# Side-chain swaps in a minibinder against an OBP47-like protein

The site on this OBP47-like domain-containing protein, from tephritid flies, posed a problem of mixed chemistry. Aliphatic, aromatic and sulfur-containing side chains lay beside arginines, glutamines and exposed backbone, so a binder had to cover nonpolar surface without stranding polar groups.

Target sequence: MQKIELFALCAFLAYSCVKAVEIDCRRPPQLVQPSLCCKNDERAAVMETCAQRLGISFENQKGATALEDVTCFAECIVKELQHLSAPEKINIEAVQNYLQTKSDNDSIYVDTMLTAYRKCESVAQQRMQVIKQHSLGGGVLALRRCSPFSGILLSCVHMEYFMNCPANRWTENAECALAKQFVTQCAIGTV

The starting design, and first lead, was a 64-residue minibinder with two helices: MSDLLFDFFFLALILFYLFINRLVPKKKKGGSGGELEKAVDKFEERVEKQKKFTEKRYKKRKKR

Predicted starting complex, target first:
């Protein structure tokens, strides 16, 4: 009995060490690009257009805050793709048509992304209600210039897609396992 | 270089989602502008750290 219990404890501790990689969500680890881990066809020429319009480049991001850049860039992308049918409401048919075209009708990819967009529309709407009530519309500089709705929407969509990555688009390696662990422990399961 | 910007944008979206989720669920009567400004400063700092890491990784890839 004692030897079995000692063996089970040692095996449990070894198993826990392998499985219990600690992620401190307040100090995020530095991550590889998610596109290296889960291939996504949503990257589009519209992103070039929006970067040029907003004066954003990798080297020039210091001319504006990252908060402003993220919110305004996301808003530009979503508006240019005409993915909204009304303020804070997605045009799911426009999203579907876009994704079908970009993925050459990869139905698993399209269904995964559409599921993410439907869920994340709700998430983004809920977050906007809290932001409007809490901030009175003026507490954060980037929230005054651009609505955070599209940034919340896109971040939620890309995280949902990443977590549900189709097998034919996933790359398994240590850096991607770290990124998935971080997203699982820190970005999903809030609210 | 535009590919680098776009890859970094998706990483910035992750950090932005964490920022929003940690601030937004807290229901407080009129939060002070000082607390929001500090939270924004921390977000900006973390994005800058991630940017430097992404840039170094991109440079290593180019040397190969």
């Amino acid at each position: 009995m004692q030897k079995i219990e000692l063996f089970a404890l040692c095996a449990f501790l070894a198993y826990s060490c392998v499985k219990a990689v600690e992620i401190d969500c307040r100090r995020p680890p530095q991550l590889v690009q998610p596109s290296l881990c889960c291939k996504n066809d949503e990257r589009a020429a519209v992103m070039e257009t929006c970067a040029q319009r907003l004066g954003i480049s990798f080297e020039n991001q210091k001319g504006a805050t990252a908060l402003e850049d993220v919110t305004c860039f996301a808003e530009c992308i979503v508006k240019e793709l005409q993915h909204l049918s009304a303020p804070e409401k997605i045009n799911i048919e426009a999203v579907q048509n876009y994704l079908q075209t970009k993925s050459d009708n990869d139905s698993i990819y399209v269904d995964t992304m559409l599921t993410a967009y439907r869920k994340c529309e709700s998430v983004a709407q809920q977050r906007m209600q809290v932001i409007k009530q809490h901030s009175l519309g003026g507490g954060v500089l980037a929230l005054r210039r651009c609505s955070p709705f599209s940034g919340i929407l896109l971040s939620c969509v890309h995280m949902e897609y990443f977590m549900n990555c189709p097998a034919n688009r996933w790359t398994e390696n240590a850096e991607c396992a770290l990124a998935k662990q971080f997203v699982t422990q820190c970005a999903i399961g809030t609210v | 270089m535009s590919d680098l910007l776009f890859d970094f944008f998706f990483l910035a979206l992750i950090l932005f989602y964490l920022f929003i989720n940690r601030l937004v669920p807290k229901k407080k009567k009129g939060g002070s502008g000082g607390e929001l400004e500090k939270a924004v400063d921390k977000f900006e700092e973390r994005v800058e750290k991630q940017k430097k890491f992404t840039e170094k990784r991109y440079k290593k890839r180019k040397k190969r």

All structures, and the effects inferred for each swap, were computed rather than measured.

## K28E

The K28E mutant was predicted to bind about as well as the start. Neither side chain at this first-helix position held a target contact, which probably explained why charge reversal mattered little. The swap was dropped.

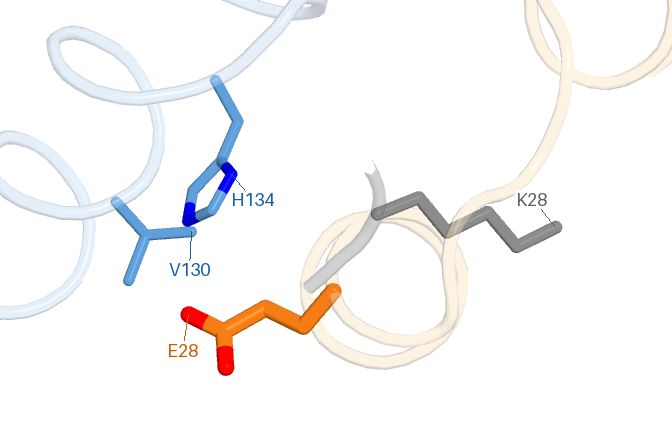
K28E near target V130 and H134, with the old side chain gray, the new one orange and target residues blue. In every panel, a dashed line is a polar contact in that particular model; some don't hold up in repeat predictions, and the text doesn't count them.

## L13Y and Y17H

The predicted effect of L13Y with Y17H was much weaker binding. In the current lead, L13 lay against target L154 and S155, and Y17 against target S155, C156 and M159. The mutant could not be placed reliably, so crowding or lost nonpolar packing remained conjecture.

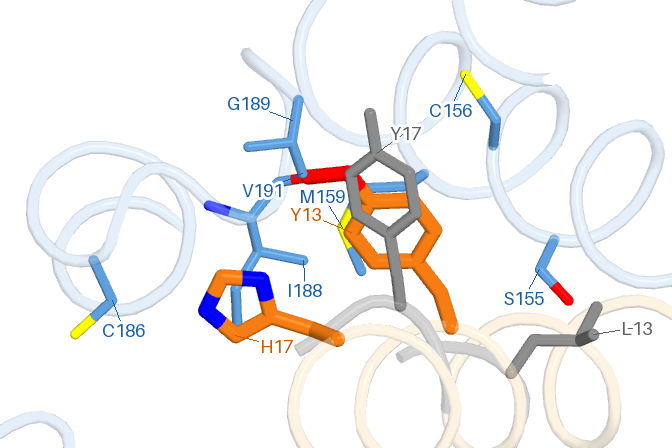
L13Y and Y17H near target S155, C156 and M159.

## Y17W, K26M and F53V

Together, Y17W, K26M and F53V left the modelled interaction about the same, and none was kept. Tryptophan retained the tyrosine's partners and added target V123 and T190, suggesting room for a larger ring. Binder M26 only grazed target H134, while V53 gave up target L31 and scarcely reached Q30.

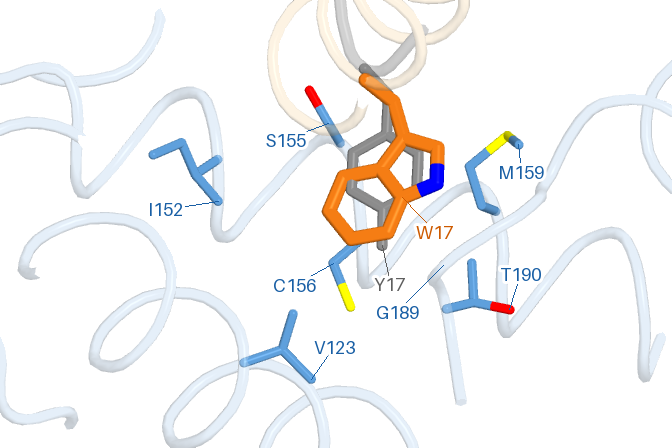
Y17W among target V123, S155, C156, M159 and T190.

## F10E

As a result of F10E, predicted affinity was gained, and this mutant became the current lead. The first-helix phenylalanine had rested on target M47 and H158. Glutamate instead lay along target Q33, P34 and S35, hydrogen-bonding to S35. A carboxylate apparently suited this polar patch better than a ring unable to make that bond.

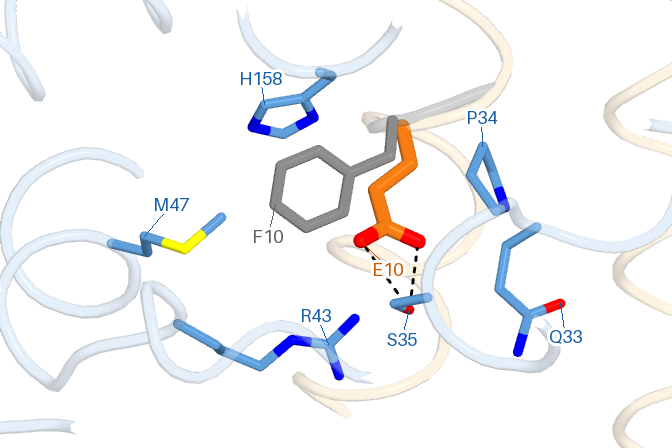
F10E with target Q33, P34, S35, M47 and H158.

## L23Y

Mutant L23Y was computed to be affinity-lowering. The first-helix leucine had brushed target L136 and L141, whereas tyrosine found no lasting partner. Packing of binder E10 on target Q33 and binder R46 on target R26 also disappeared, so the cost may have been partly indirect.

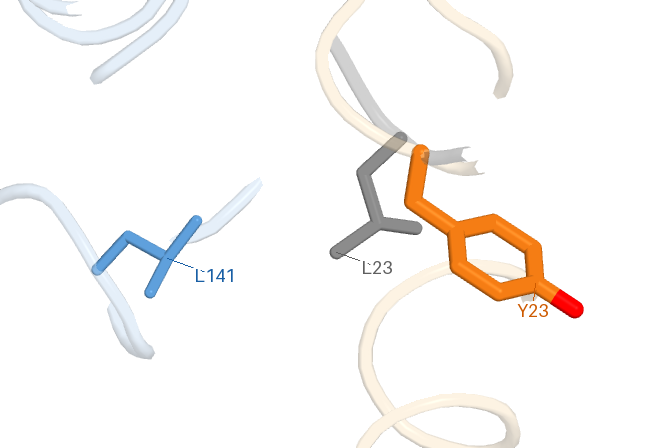
L23Y beside target L141.

## L4Y and L15M

Introduced into the current lead, L4Y and L15M were a predicted setback for binding. Tyrosine lost the leucine's contact with target F58, and neighboring binder L5 left target I56 and S57. Methionine preserved the contact with target P28. This hinted at a loosened start to the first helix, although neither swap was tested alone.

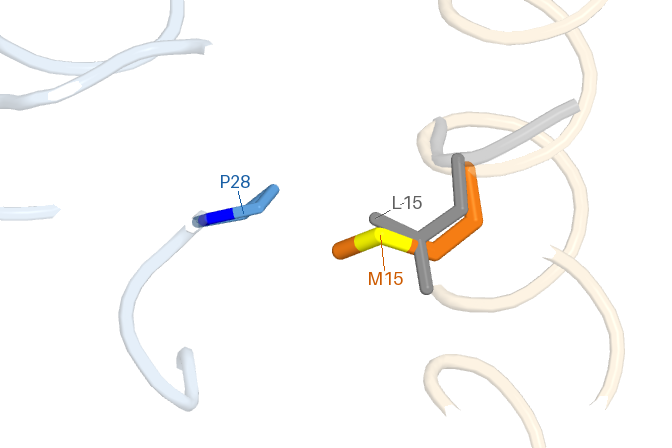
L15M beside target P28.

## L13R, Y17I and F53L

The mutant carrying L13R, Y17I and F53L was expected to be far less able to bind, and had no dependable bound structure. Binder L13 had touched target S155, Y17 had covered the patch around target M159, and F53 had met target Q30 and L31. Burying arginine's charge was a plausible but unisolated cause.

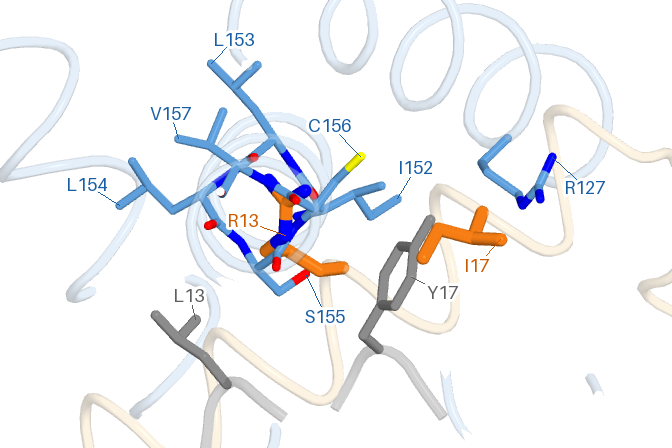
Y17I and L13R, overlaid on the earlier design's pose, near target R127, L154, S155 and C156.

## E10Y and E55W

The predicted effect of E10Y with E55W was weaker binding. Tyrosine exchanged the hydrogen bond to target S35 for one to the backbone of target H158. On the second helix, tryptophan kept target F58 and added E59. The result fitted a preference for glutamate over aromatics at position 10, though the tryptophan may have contributed.

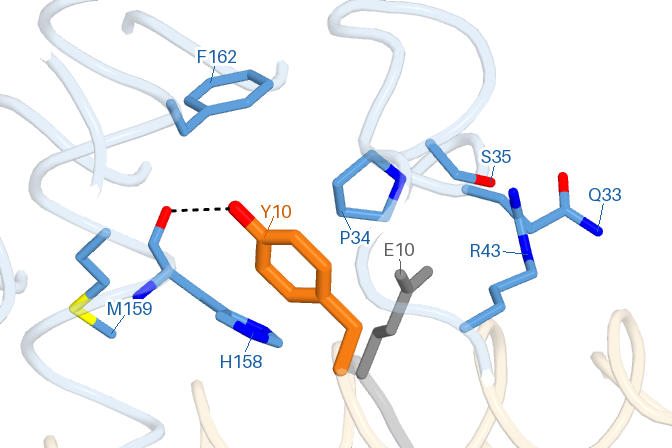
E10Y with target P34, S35 and H158.

## F9A, K28R and Q50A

Combining F9A, K28R and Q50A weakened the modelled interaction. Binder F9 had filled a pocket of target M47, V70, F73, A74 and I77, of which alanine reached only F73. Q50A removed a hydrogen bond to the target's L31 backbone, and binder position 28 stayed unengaged. Either the emptied pocket or the missing bond could have been responsible.

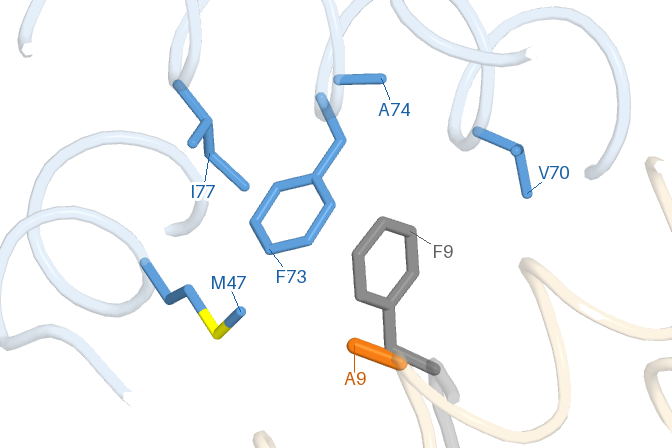
F9A among target M47, V70, F73, A74 and I77.

## I14D, E37L and F53N

With I14D, E37L and F53N, much predicted affinity was lost, and no trustworthy placement emerged. Binder I14 had nestled among target P34, M159 and F182, where a carboxylate would probably shed water without compensation. Binder E37 had only skimmed target V140, and F53 had covered target Q30 and L31, but the swaps could not be separated.

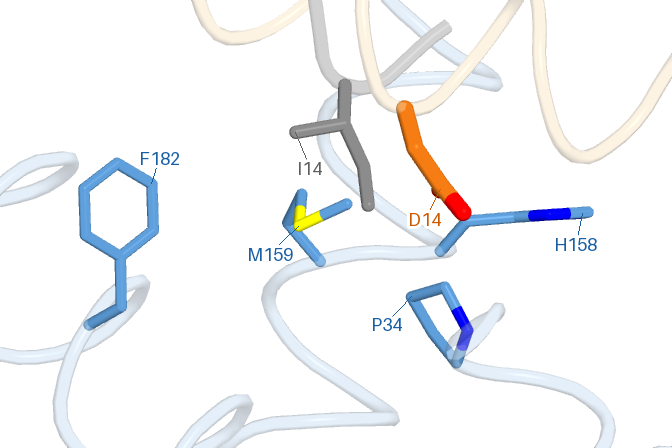
I14D near target P34, M159 and F182.

## K27H

Mutant K27H was computed to be roughly affinity-preserving and was not retained. Histidine, late in the first helix, reached target H134 and L136 where lysine had no stable partner, yet the added contact brought no evident benefit.

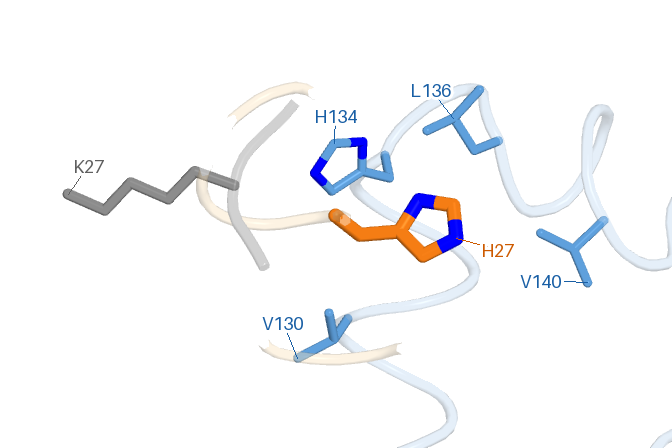
K27H near target H134 and L136.

## K28L and R46N

Introduced together, K28L and R46N were a predicted improvement for binding, and both joined F10E in the current lead. Leucine lightly touched target L136. Asparagine, on the second helix, kept the arginine's hydrogen bond to the target's R26 backbone and its packing against P28. Removing positive charge near target R26 and R27 may have helped, as may a new bond from binder Q50 to the target's P29 backbone.

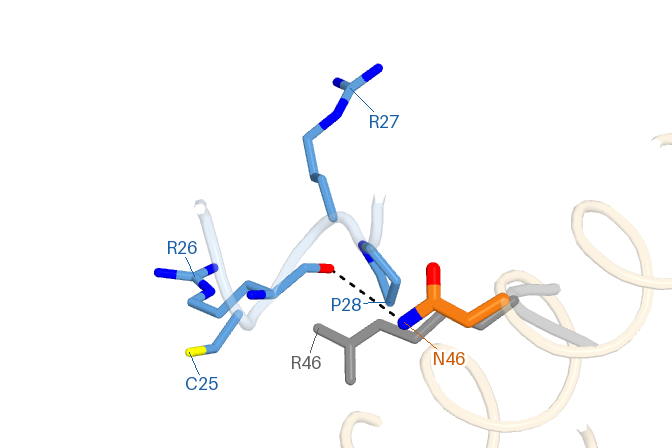
R46N beside target R26, R27 and P28.

## L5M, K27L, K42E and K62E

The mutant bearing L5M, K27L, K42E and K62E was predicted to bind better and became the current lead. Binder position 5 moved from target I56 and S57 to A51 and F58. Unlike the unengaged lysine, L27 settled against target V130, I131, H134 and G137, its backbone hydrogen-bonding to H134. Binder E42 formed a salt bridge with target R26, which lysine had merely brushed, while E62 stayed free. Nonpolar burial and charge pairing were both plausible contributors.

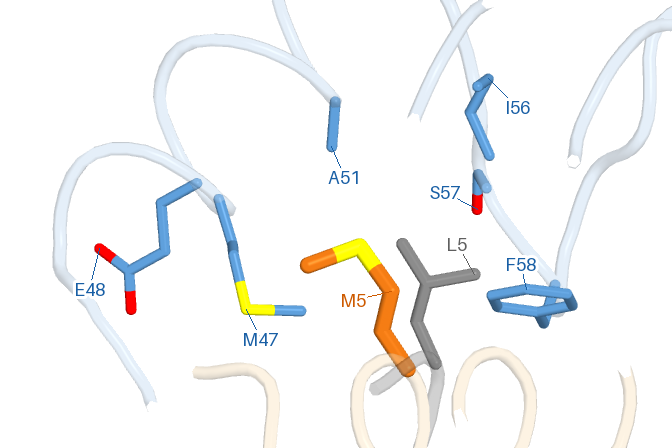
L5M with target A51, I56, S57 and F58.

## V47Y

The expected effect of V47Y was binding neither much stronger nor much weaker, so valine stayed. Tyrosine extended from target A66 to Q61, K62 and G63, hydrogen-bonding to Q61. Losses elsewhere may have offset this, including binder E44's bond to the target's L67 backbone and a salt bridge that binder E10 had by then formed with target R43.

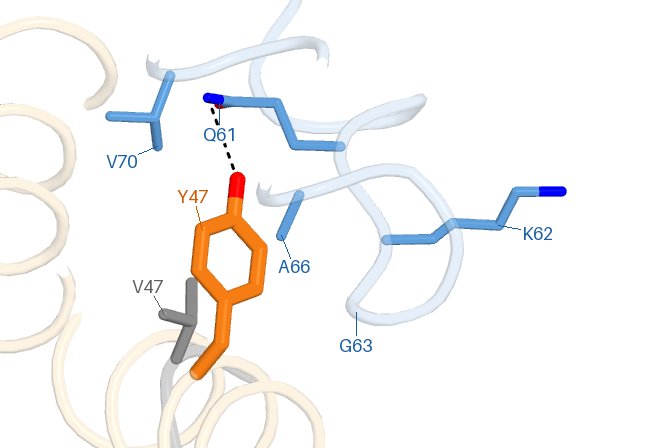
V47Y near target Q61, K62, G63 and A66.

## M1N, F8I and E55Q

Together, M1N, F8I and E55Q strengthened the modelled interaction and entered the current lead. The binder's first residue remained free, and isoleucine kept the phenylalanine's contact with target F58. Glutamine, which unlike glutamate can donate a hydrogen bond, engaged the target's F58 backbone from a position that had fallen out of contact. This may have helped, alongside a new bond from binder R57 to the target's L31 backbone.

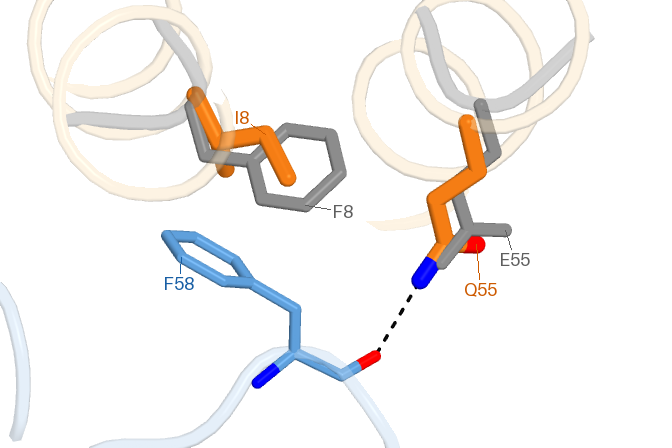
F8I and E55Q beside target F58.

## L11S, L15I, K51D and R57L

As a result of L11S, L15I, K51D and R57L, predicted affinity was lost. Serine abandoned target L31 and Q33, isoleucine lost target P28 and F182, and aspartate hardly reached target F58. Leucine still met target V32 but could not replace arginine's bond to the L31 backbone. Every swap removed something, so none could be singled out.

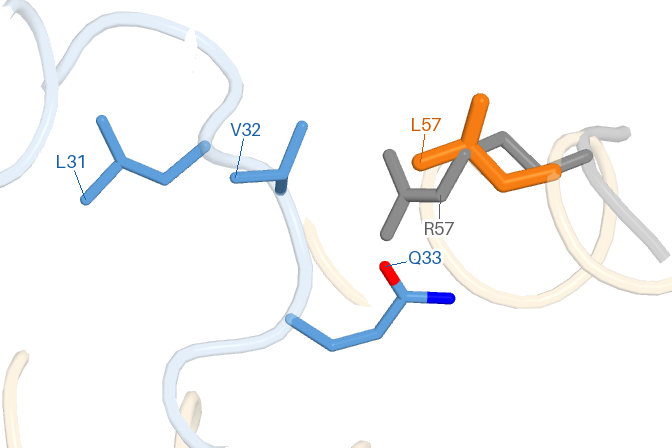
R57L with target L31, V32 and Q33.

## L18Q

Mutant L18Q was predicted to roughly preserve affinity, leaving the current lead unchanged. Glutamine kept the first-helix leucine's contact with target C186, added A187 and hydrogen-bonded to the C25 backbone. The bond perhaps only repaid the cost of desolvating the amide.

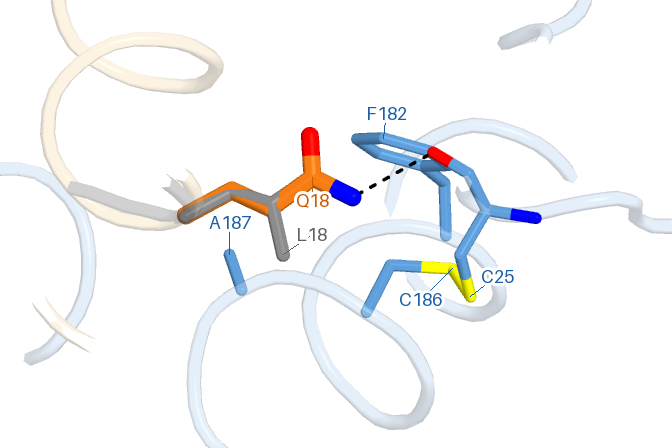
L18Q near target C25, C186 and A187.

## The final design and the target's preferences

The best design carried M1N, L5M, F8I, F10E, K27L, K28L, K42E, R46N, E55Q and K62E. It had a confidently modelled interface and was predicted to bind far better than the start.

Final sequence: NSDLMFDIFELALILFYLFINRLVPKLLKGGSGGELEKAVDEFEENVEKQKKFTQKRYKKREKR

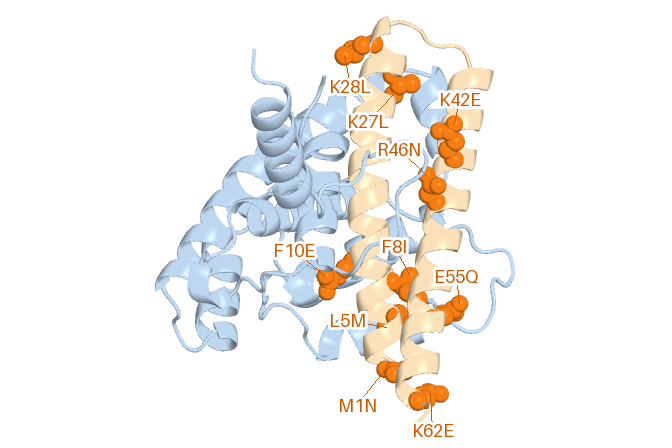
The final complex, with the target pale blue, the binder pale orange and side chains that differ from the start as orange spheres.

The predictions favored a largely nonpolar face on the binder's first helix, with aromatics at 6, 9, 16 and 17 and aliphatic side chains at 11, 13, 14, 15, 23 and 27. Around it they favored glutamates at 10 and 42, facing target R43 and R26, and backbone-binding side chains at 46, 50, 55 and 57. Only F10E was isolated as a gain; most other preferences rested on grouped swaps or, for 6 and 16, on contacts alone.

The predictions disfavored aromatics at binder position 10, tyrosine at 23, and combinations that placed charge at 13 or 14 or shrank 9 or 11. Extra contacts, such as those of binder H27, Y47 and Q18, were not enough by themselves.